The binder covers a largely nonpolar stretch of helix, edged by polar side chains and neighbouring loops, on a DUF5753 domain-containing protein from Streptomyces.

Target sequence: MGPDPAAEMMEDSFHREFVSQLRPFDMAQVSTPRYMSSIRMTPVRKSLEVWFHDLTIMETPPYPVAYTKLDLAFVEYQEAVLLTKGLRGWQYLFADVSLADPGMSDIGETLEQGFEVLPAIFPDDDFSPLIERLEARL

Starting minibinder, 90 residues: NLGEEIKKYRQILLKIYNQVKKKIKDPKKQAKRLQSLMLIAFDWDIGPGMFSQKVMDLIDELKQAFLNSAEEGKRKLEEFLKKYAKLENN

Computed backbone of the complex, before any changes:
């Protein structure tokens, strides 16, 4: 995995260093939704943070507000993809964010609509824990 | 088996359709809500497992109708649900 190519486009040296530490492992560039999830690689291997960036949000200052740290290890991320079925914005259910904030309300609505649909498609799955995570962030 | 695939897909769409019809009575709001939920349901990444190309073509026709307008999508969905209702009785 190479460095995040966005690092070369950053004007702020602090944000440039942060972005340069990111190594994408899950992303969609050409289809909707556009997103990128990365492992943060630092010189000292204290921990491997997982970060998420919704590429449909325009990258404007202040950085790194456009990037969201996930409370998931790399392996837990893969399991969460299977549980959430890849529903757009599912990553936010595992972050310390408010989906009630004005800039996040469309994401909150998309997640609510997804959990209205998913039980019809996957009637044997229990989506209650994920719905609880969503409700906690609204 | 094509008939079983259509029956399975119809059951999913009918459940979503009935939930919306029960909750929303205003026809314009109902069509808009159906448009939102059905476009999510048509997403390959969220949808059921693999379906034959013929079933996928039917799904694509419904998807295109909803992309054109909420009202056209609702009409085509109702036609689809009615057309294939006899599969439920066999």
């Amino acid at each position: 995995m190479g460095p995040d190519p966005a690092a070369e486009m950053m004007e702020d040296s602090f944000h440039r260093e942060f972005v340069s530490q990111l190594r994408p492992f899950d992303m969609a560039q050409v289809s909707t939704p556009r997103y990128m999830s990365s492992i943060r690689m630092t010189p000292v291997r204290k921990s491997l943070e997982v970060w998420f960036h919704d590429l449909t949000i325009m990258e404007t200052p202040p950085y790194p507000v456009a990037y969201t740290k996930l409370d998931l290890a790399f392996v837990e991320y893969q399991e969460a993809v299977l549980l959430t079925k890849g529903l757009r914005g599912w990553q936010y259910l595992f972050a310390d964010v408010s989906l009630a904030d004005p800039g996040m309300s469309d994401i909150g609505e998309t997640l609510e609509q997804g959990f209205e649909v998913l039980p019809a498609i996957f009637p044997d799955d229990d989506f209650s824990p994920l719905i609880e995570r969503l409700e906690a962030r609204l | 088996n094509l008939g079983e695939e259509i029956k399975k897909y119809r059951q999913i769409l009918l459940k979503i359709y009935n939930q919306v019809k029960k909750k929303i009575k205003d026809p314009k709001k109902q069509a808009k809500r159906l448009q939102s939920l059905m476009l999510i349901a048509f997403d390959w990444d969220i949808g059921p497992g693999m379906f034959s190309q013929k079933v996928m073509d039917l799904i694509d026709e419904l998807k295109q109708a909803f992309l054109n307008s909420a009202e056209e999508g609702k009409r085509k969905l109702e036609e689809f649900l009615k057309k294939y209702a006899k599969l439920e009785n066999n």

All structures and binding outcomes here are computed predictions, and none is an experimental measurement.

At the start, the binder's first helix lays I12, K15 and I16 around target A120. Its second helix sets L37 and I40 against target Q113 and V117, while binder R33 forms a salt bridge with target E116. Replacements are always in the binder. Each variant is built on and compared with the reference, the best design so far, which is initially the starting sequence.

Q: What does I12->A/A41->T/I46->V do?

A: Predicted binding is much weaker, and the binder cannot be placed reliably. Alanine has little of the bulk that I12 rests on target A120 and I121, and threonine adds a hydroxyl near target V117. Either could contribute, whereas I46 has no lasting contact to lose.

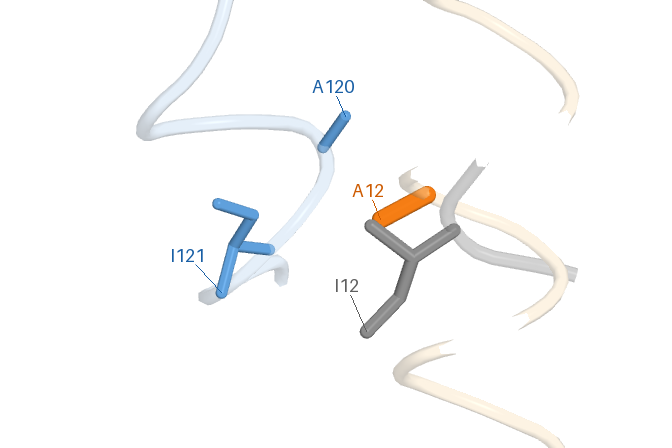
I12->A beside target A120 and I121, with the old side chain gray, the new one orange and target residues blue. Dashes in these pictures mark polar contacts in a single prediction; the discussion ignores those that don't recur across predictions.

Q: How does L37->E/I46->G fare?

A: It is expected to hurt, and its bound position is uncertain. L37 lies against target Q113, E116 and V117, so glutamate would bring two acids together. Glycine may also loosen the second helix, and the two effects cannot be separated.

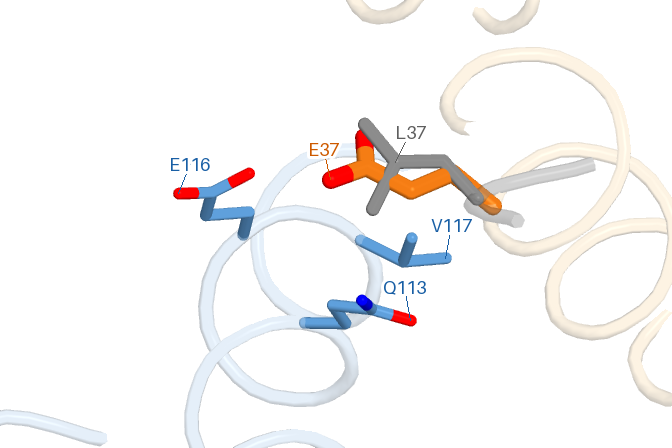
L37->E with target Q113, E116 and V117.

Q: What about S36->Q/D45->E?

A: This is a large predicted loss, with no dependable model of the complex. Both positions lie in the second helix, where S36 only grazes target Q113 and D45 holds no steady contact. The contacts do not explain why lengthening them costs so much.

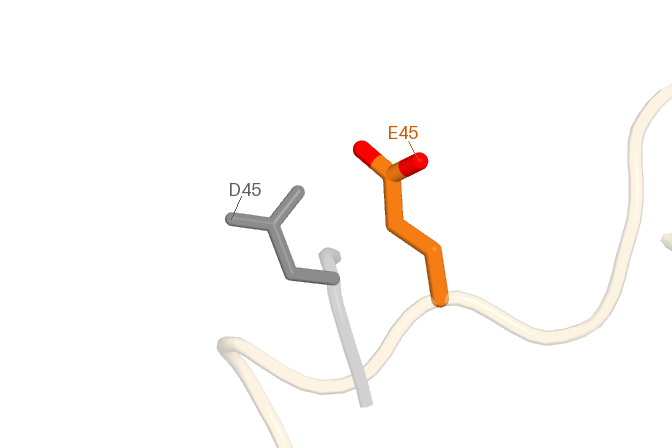
D45->E overlaid on the reference pose, with no target residue near enough to draw.

Q: What happens with R33->V/L37->V?

A: Predicted binding falls sharply, and no clear pose emerges. Valine cannot reproduce the salt bridge from R33 to target E116, and it has less reach than L37 toward target V117. Its branching close to the backbone also suits helices poorly.

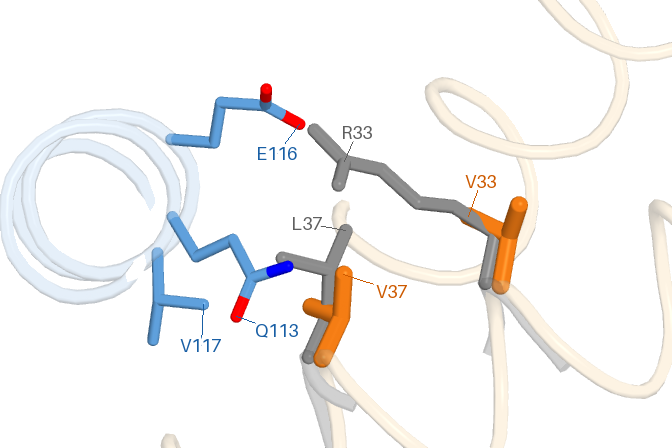
R33->V/L37->V on the reference pose, near target Q113, E116 and V117.

Q: How does L37->E/M50->R compare?

A: It is expected to hurt greatly. Charges replace both the leucine over target V117 and a loop methionine with no stable contact. Without a trustworthy pose, neither can be singled out.

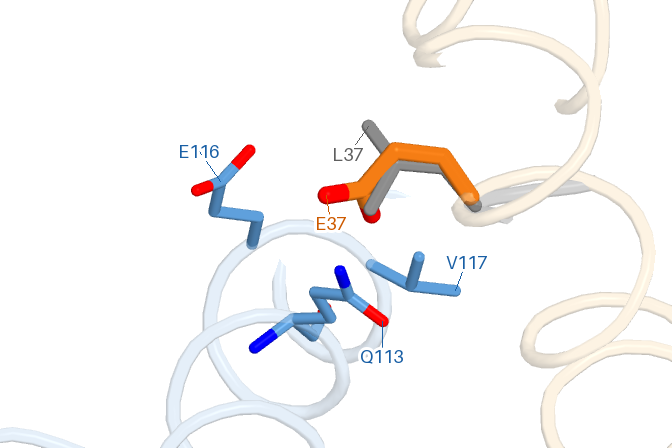
L37->E superimposed on the reference beside target Q113, E116 and V117.

Q: What follows from I40->A/A41->R?

A: A large predicted loss follows, leaving the binding position unresolved. Alanine trims the side chain that covers target Q113 and V117, while arginine puts a long, charged group where A41 skims target V117 and I121. Lost packing and crowding are both plausible.

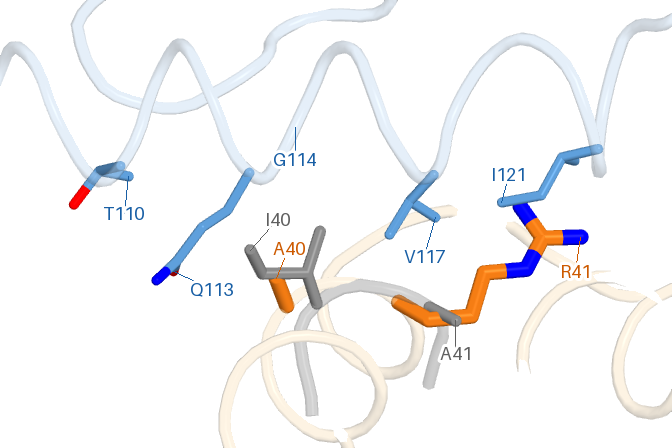
I40->A/A41->R on the reference pose, with target Q113, G114, V117 and I121.

Q: Does R33->N/I46->M change anything?

A: Predicted binding is weaker, and the placement is doubtful. Asparagine is short and neutral, so it cannot form the salt bridge to target E116. That is a likely cause, although the methionine at position 46 could matter indirectly.

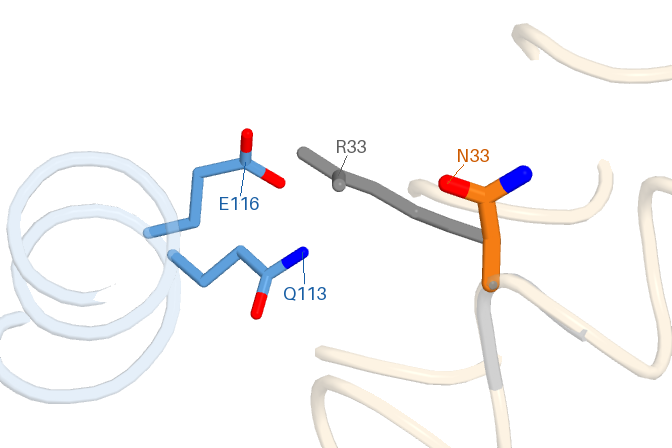
R33->N overlaid on the reference near target Q113 and E116.

Q: Where does I16->Y/L37->H/P48->S stand?

A: Its predicted binding is far weaker, with no settled pose. I16 and L37 meet target V117 from different helices, and rings bearing polar groups may fit there poorly. P48 has no regular contact, and the serine's share is unknown.

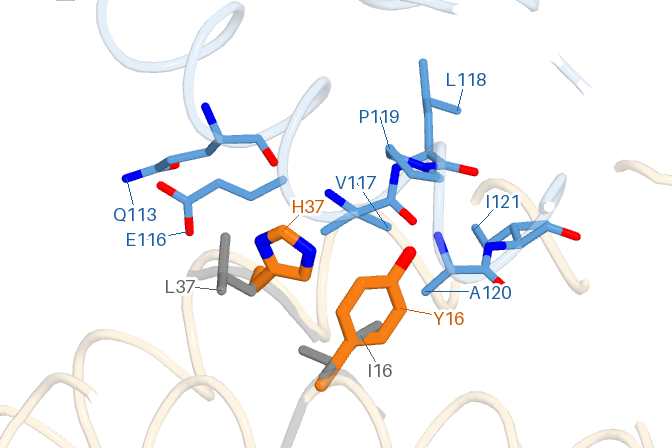
I16->Y/L37->H on the reference pose, around target Q113, E116, V117 and A120.

Q: What is the effect of Q19->V/A41->K/G47->E?

A: The variant is expected to hurt, and its geometry is uncertain. In the reference, Q19 brushes target E116 and G47 makes no consistent contact. Lysine at 41 may be awkward beside nonpolar target V117 and I121, but it is not tested alone.

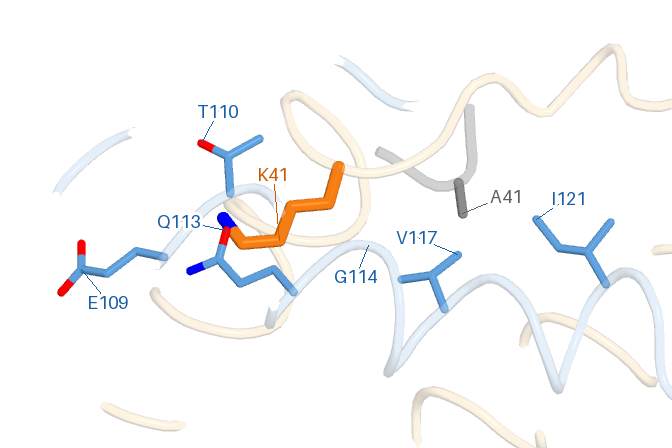
A41->K on the reference pose, among target T110, Q113, G114, V117 and I121.

Q: And I12->F/G47->M?

A: The predicted loss is large, and no reliable complex results. Phenylalanine keeps position 12 hydrophobic, but its ring may not fit against target A120 and I121. Together with the alanine variant, this hints that shape matters here, though both carry other replacements.

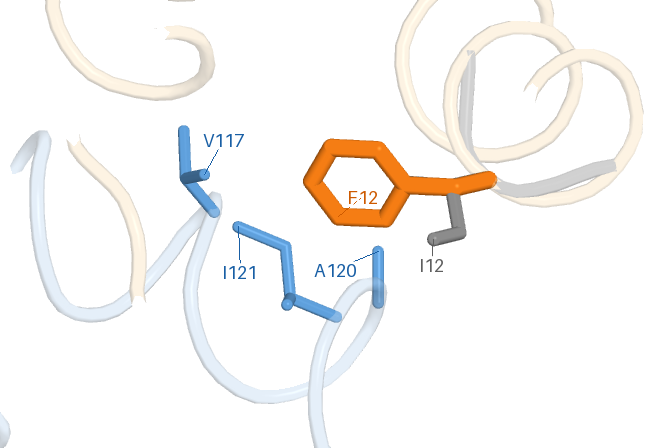
I12->F superimposed on the reference beside target V117, A120 and I121.

Q: What comes of D45->M/P48->S?

A: Predicted binding is much stronger, and this variant becomes the reference. Where D45 has no steady partner, M45 presses against target I121. Binder M50 joins it there, and binder Q19 gains a hydrogen bond to the backbone of target E116.

Methionine plausibly suits this oily surface better than aspartate, whose charge is costly to bury. S48 makes no lasting contact, but removing proline may relax the second helix. The two replacements share the credit.

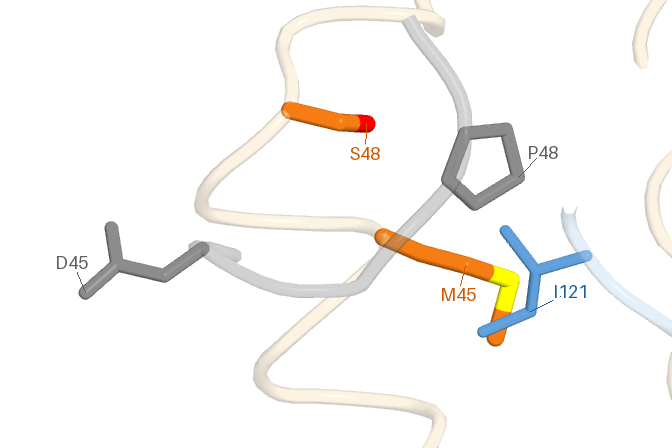
D45->M/P48->S near target I121, with the old binder laid onto the new pose.

Q: How does R33->I/L37->F/A41->L turn out?

A: It is expected to hurt badly, and the binder has no convincing placement. The salt bridge to target E116 becomes impossible, and two larger side chains may crowd target V117. Extra hydrophobic bulk is evidently not enough.

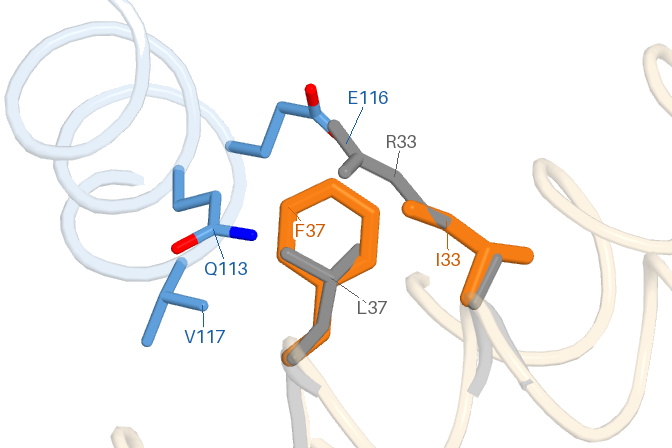
R33->I/L37->F on the reference pose, with target Q113, E116 and V117.

Q: What does K23->N/R33->K/W44->Y bring?

A: It brings a predicted gain, and all three replacements carry forward. W44 lies against target K85, L118, I121 and F122. Y44 instead contacts target K85, L87 and L118, and hydrogen bonds to the loop backbone at target K85 and L87, which may explain the gain.

Binder K33 preserves the salt bridge to target E116. Position 23 gives up a glancing contact with that residue, and binder Q19 loses its hydrogen bond.

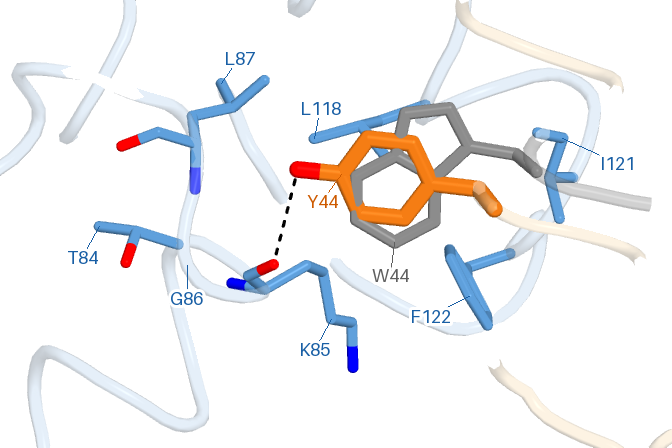
W44->Y with target K85, L87, L118, I121 and F122.

Q: How does I40->T/Y44->I compare?

A: Predicted binding is about the same, so the reference stays. T40 only skims target Q113, G114 and V117. I44 loses the tyrosine's hydrogen bonds but nestles against target L87, L118 and I121. Meanwhile binder S36 hydrogen bonds to target Q113 and binder A41 settles on target V117, perhaps offsetting the losses.

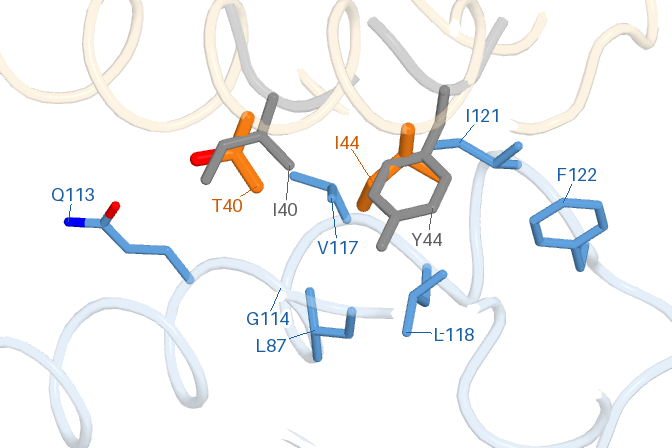
I40->T/Y44->I with target L87, Q113, V117, L118 and I121.

Q: What happens with K33->R/Y44->L?

A: The pair is expected to help and gives the new reference. Arginine returns to position 33, still paired with target E116. L44 cannot make the tyrosine's hydrogen bonds, but it touches target K85, L87, L118 and I121. Binder A41 closes on target V117 as binder I40 leaves it, and binder S48 reaches target F122. A good nonpolar fit at 44 thus seems able to stand in for hydrogen bonds.

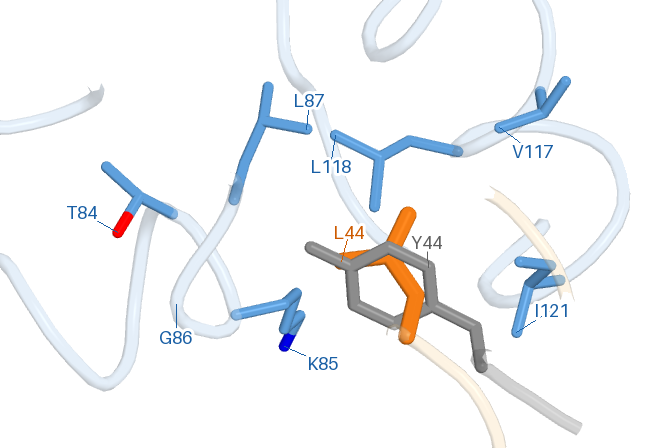
Y44->L with target K85, L87, L118 and I121.

Q: What about I40->K/A41->K?

A: Predicted binding drops steeply, with no well-defined pose. I40 rests on target Q113 and A41 on target V117, so two lysines would probably force charge and length into a tight part of the interface. Every variant that enlarges position 41 fares worse, though always alongside other replacements.

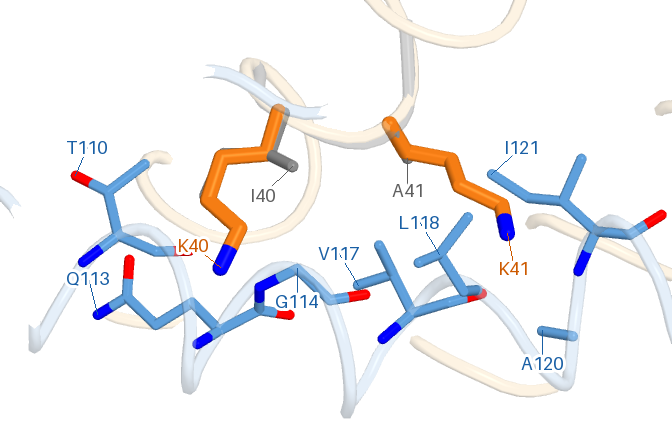
I40->K/A41->K on the reference pose, facing target Q113, G114, V117 and I121.

Q: What is the effect of Q19->I/L37->E?

A: Predicted binding is essentially unchanged, and the reference is kept. Position 19 still just brushes target E116. E37 retains the leucine's contacts with target Q113, E116 and V117, despite lying near the like charge of E116.

Binder R33 loses its salt bridge and leans on target Q113, to which binder S36 now hydrogen bonds. Binder I40 takes over from A41 on target V117. This rearrangement may compensate, so the earlier losses with L37->E could reflect its companion replacements or a less forgiving starting interface.

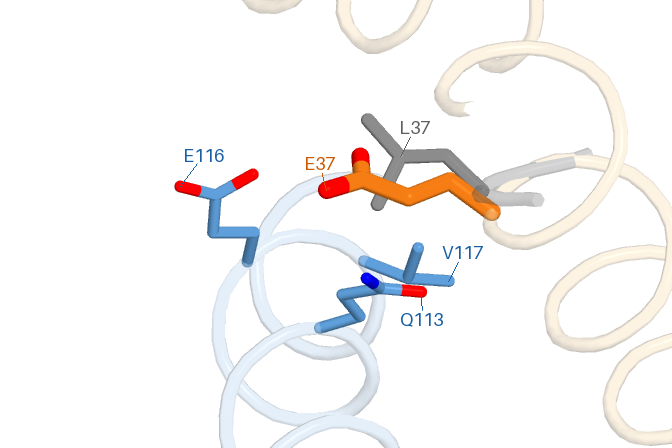
L37->E beside target Q113, E116 and V117.

Q: How does I16->K/L37->Y/L44->K fare?

A: It gives a large predicted loss and no credible pose. Lysines replace I16, which covers target V117, and L44, which sits among target L87, L118 and I121 next to the positive K85. Buried charge, repulsion and the bulk of tyrosine at 37 could all contribute.

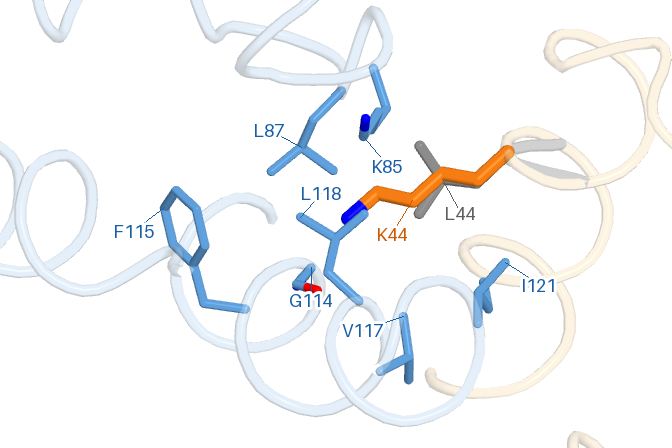
L44->K on the reference pose, among target K85, L87, L118 and I121.

The best design overall is the K33->R/Y44->L variant, which differs from the start by K23->N/W44->L/D45->M/P48->S. Its predicted binding is far stronger than the start's, and its interface is modelled with confidence.

Final sequence: NLGEEIKKYRQILLKIYNQVKKNIKDPKKQAKRLQSLMLIAFDLMIGSGMFSQKVMDLIDELKQAFLNSAEEGKRKLEEFLKKYAKLENN

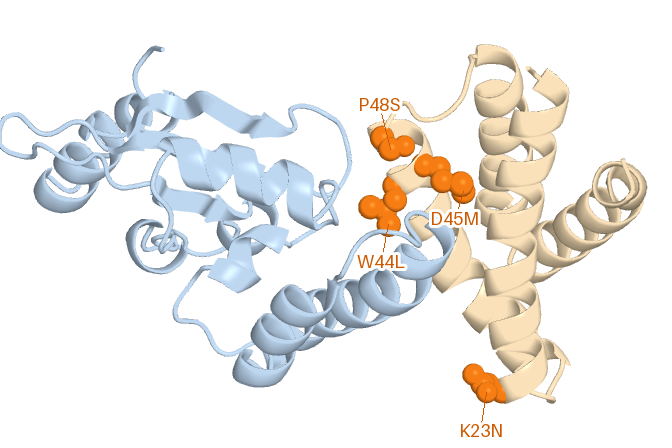
The whole final complex, with the target pale blue, the binder pale orange and side chains that differ from the start as orange spheres.

The predictions favor a closely fitted nonpolar cover over target V117, A120 and I121. Binder I12, K15 and I16 supply it from the first helix, and L37, a small A41 and M45 from the second, joined by loop residue M50. Methionine at 45 with serine at 48 is much preferred to aspartate with proline. Position 44 accepts several shapes, with leucine in the best design spanning target K85, L87, L118 and I121.

At the polar edge, the predictions favor arginine or lysine at binder position 33, opposite target E116. Threonine at 40 or glutamate at 37 can be tolerated in the improved designs, where other contacts adjust. Since every variant combines replacements, the cautions are inferences: avoid enlarging position 41, putting rings at 12, 16 or 37, shrinking 12 or 40 to alanine, and placing positive charge at 16, 40, 41 or 44.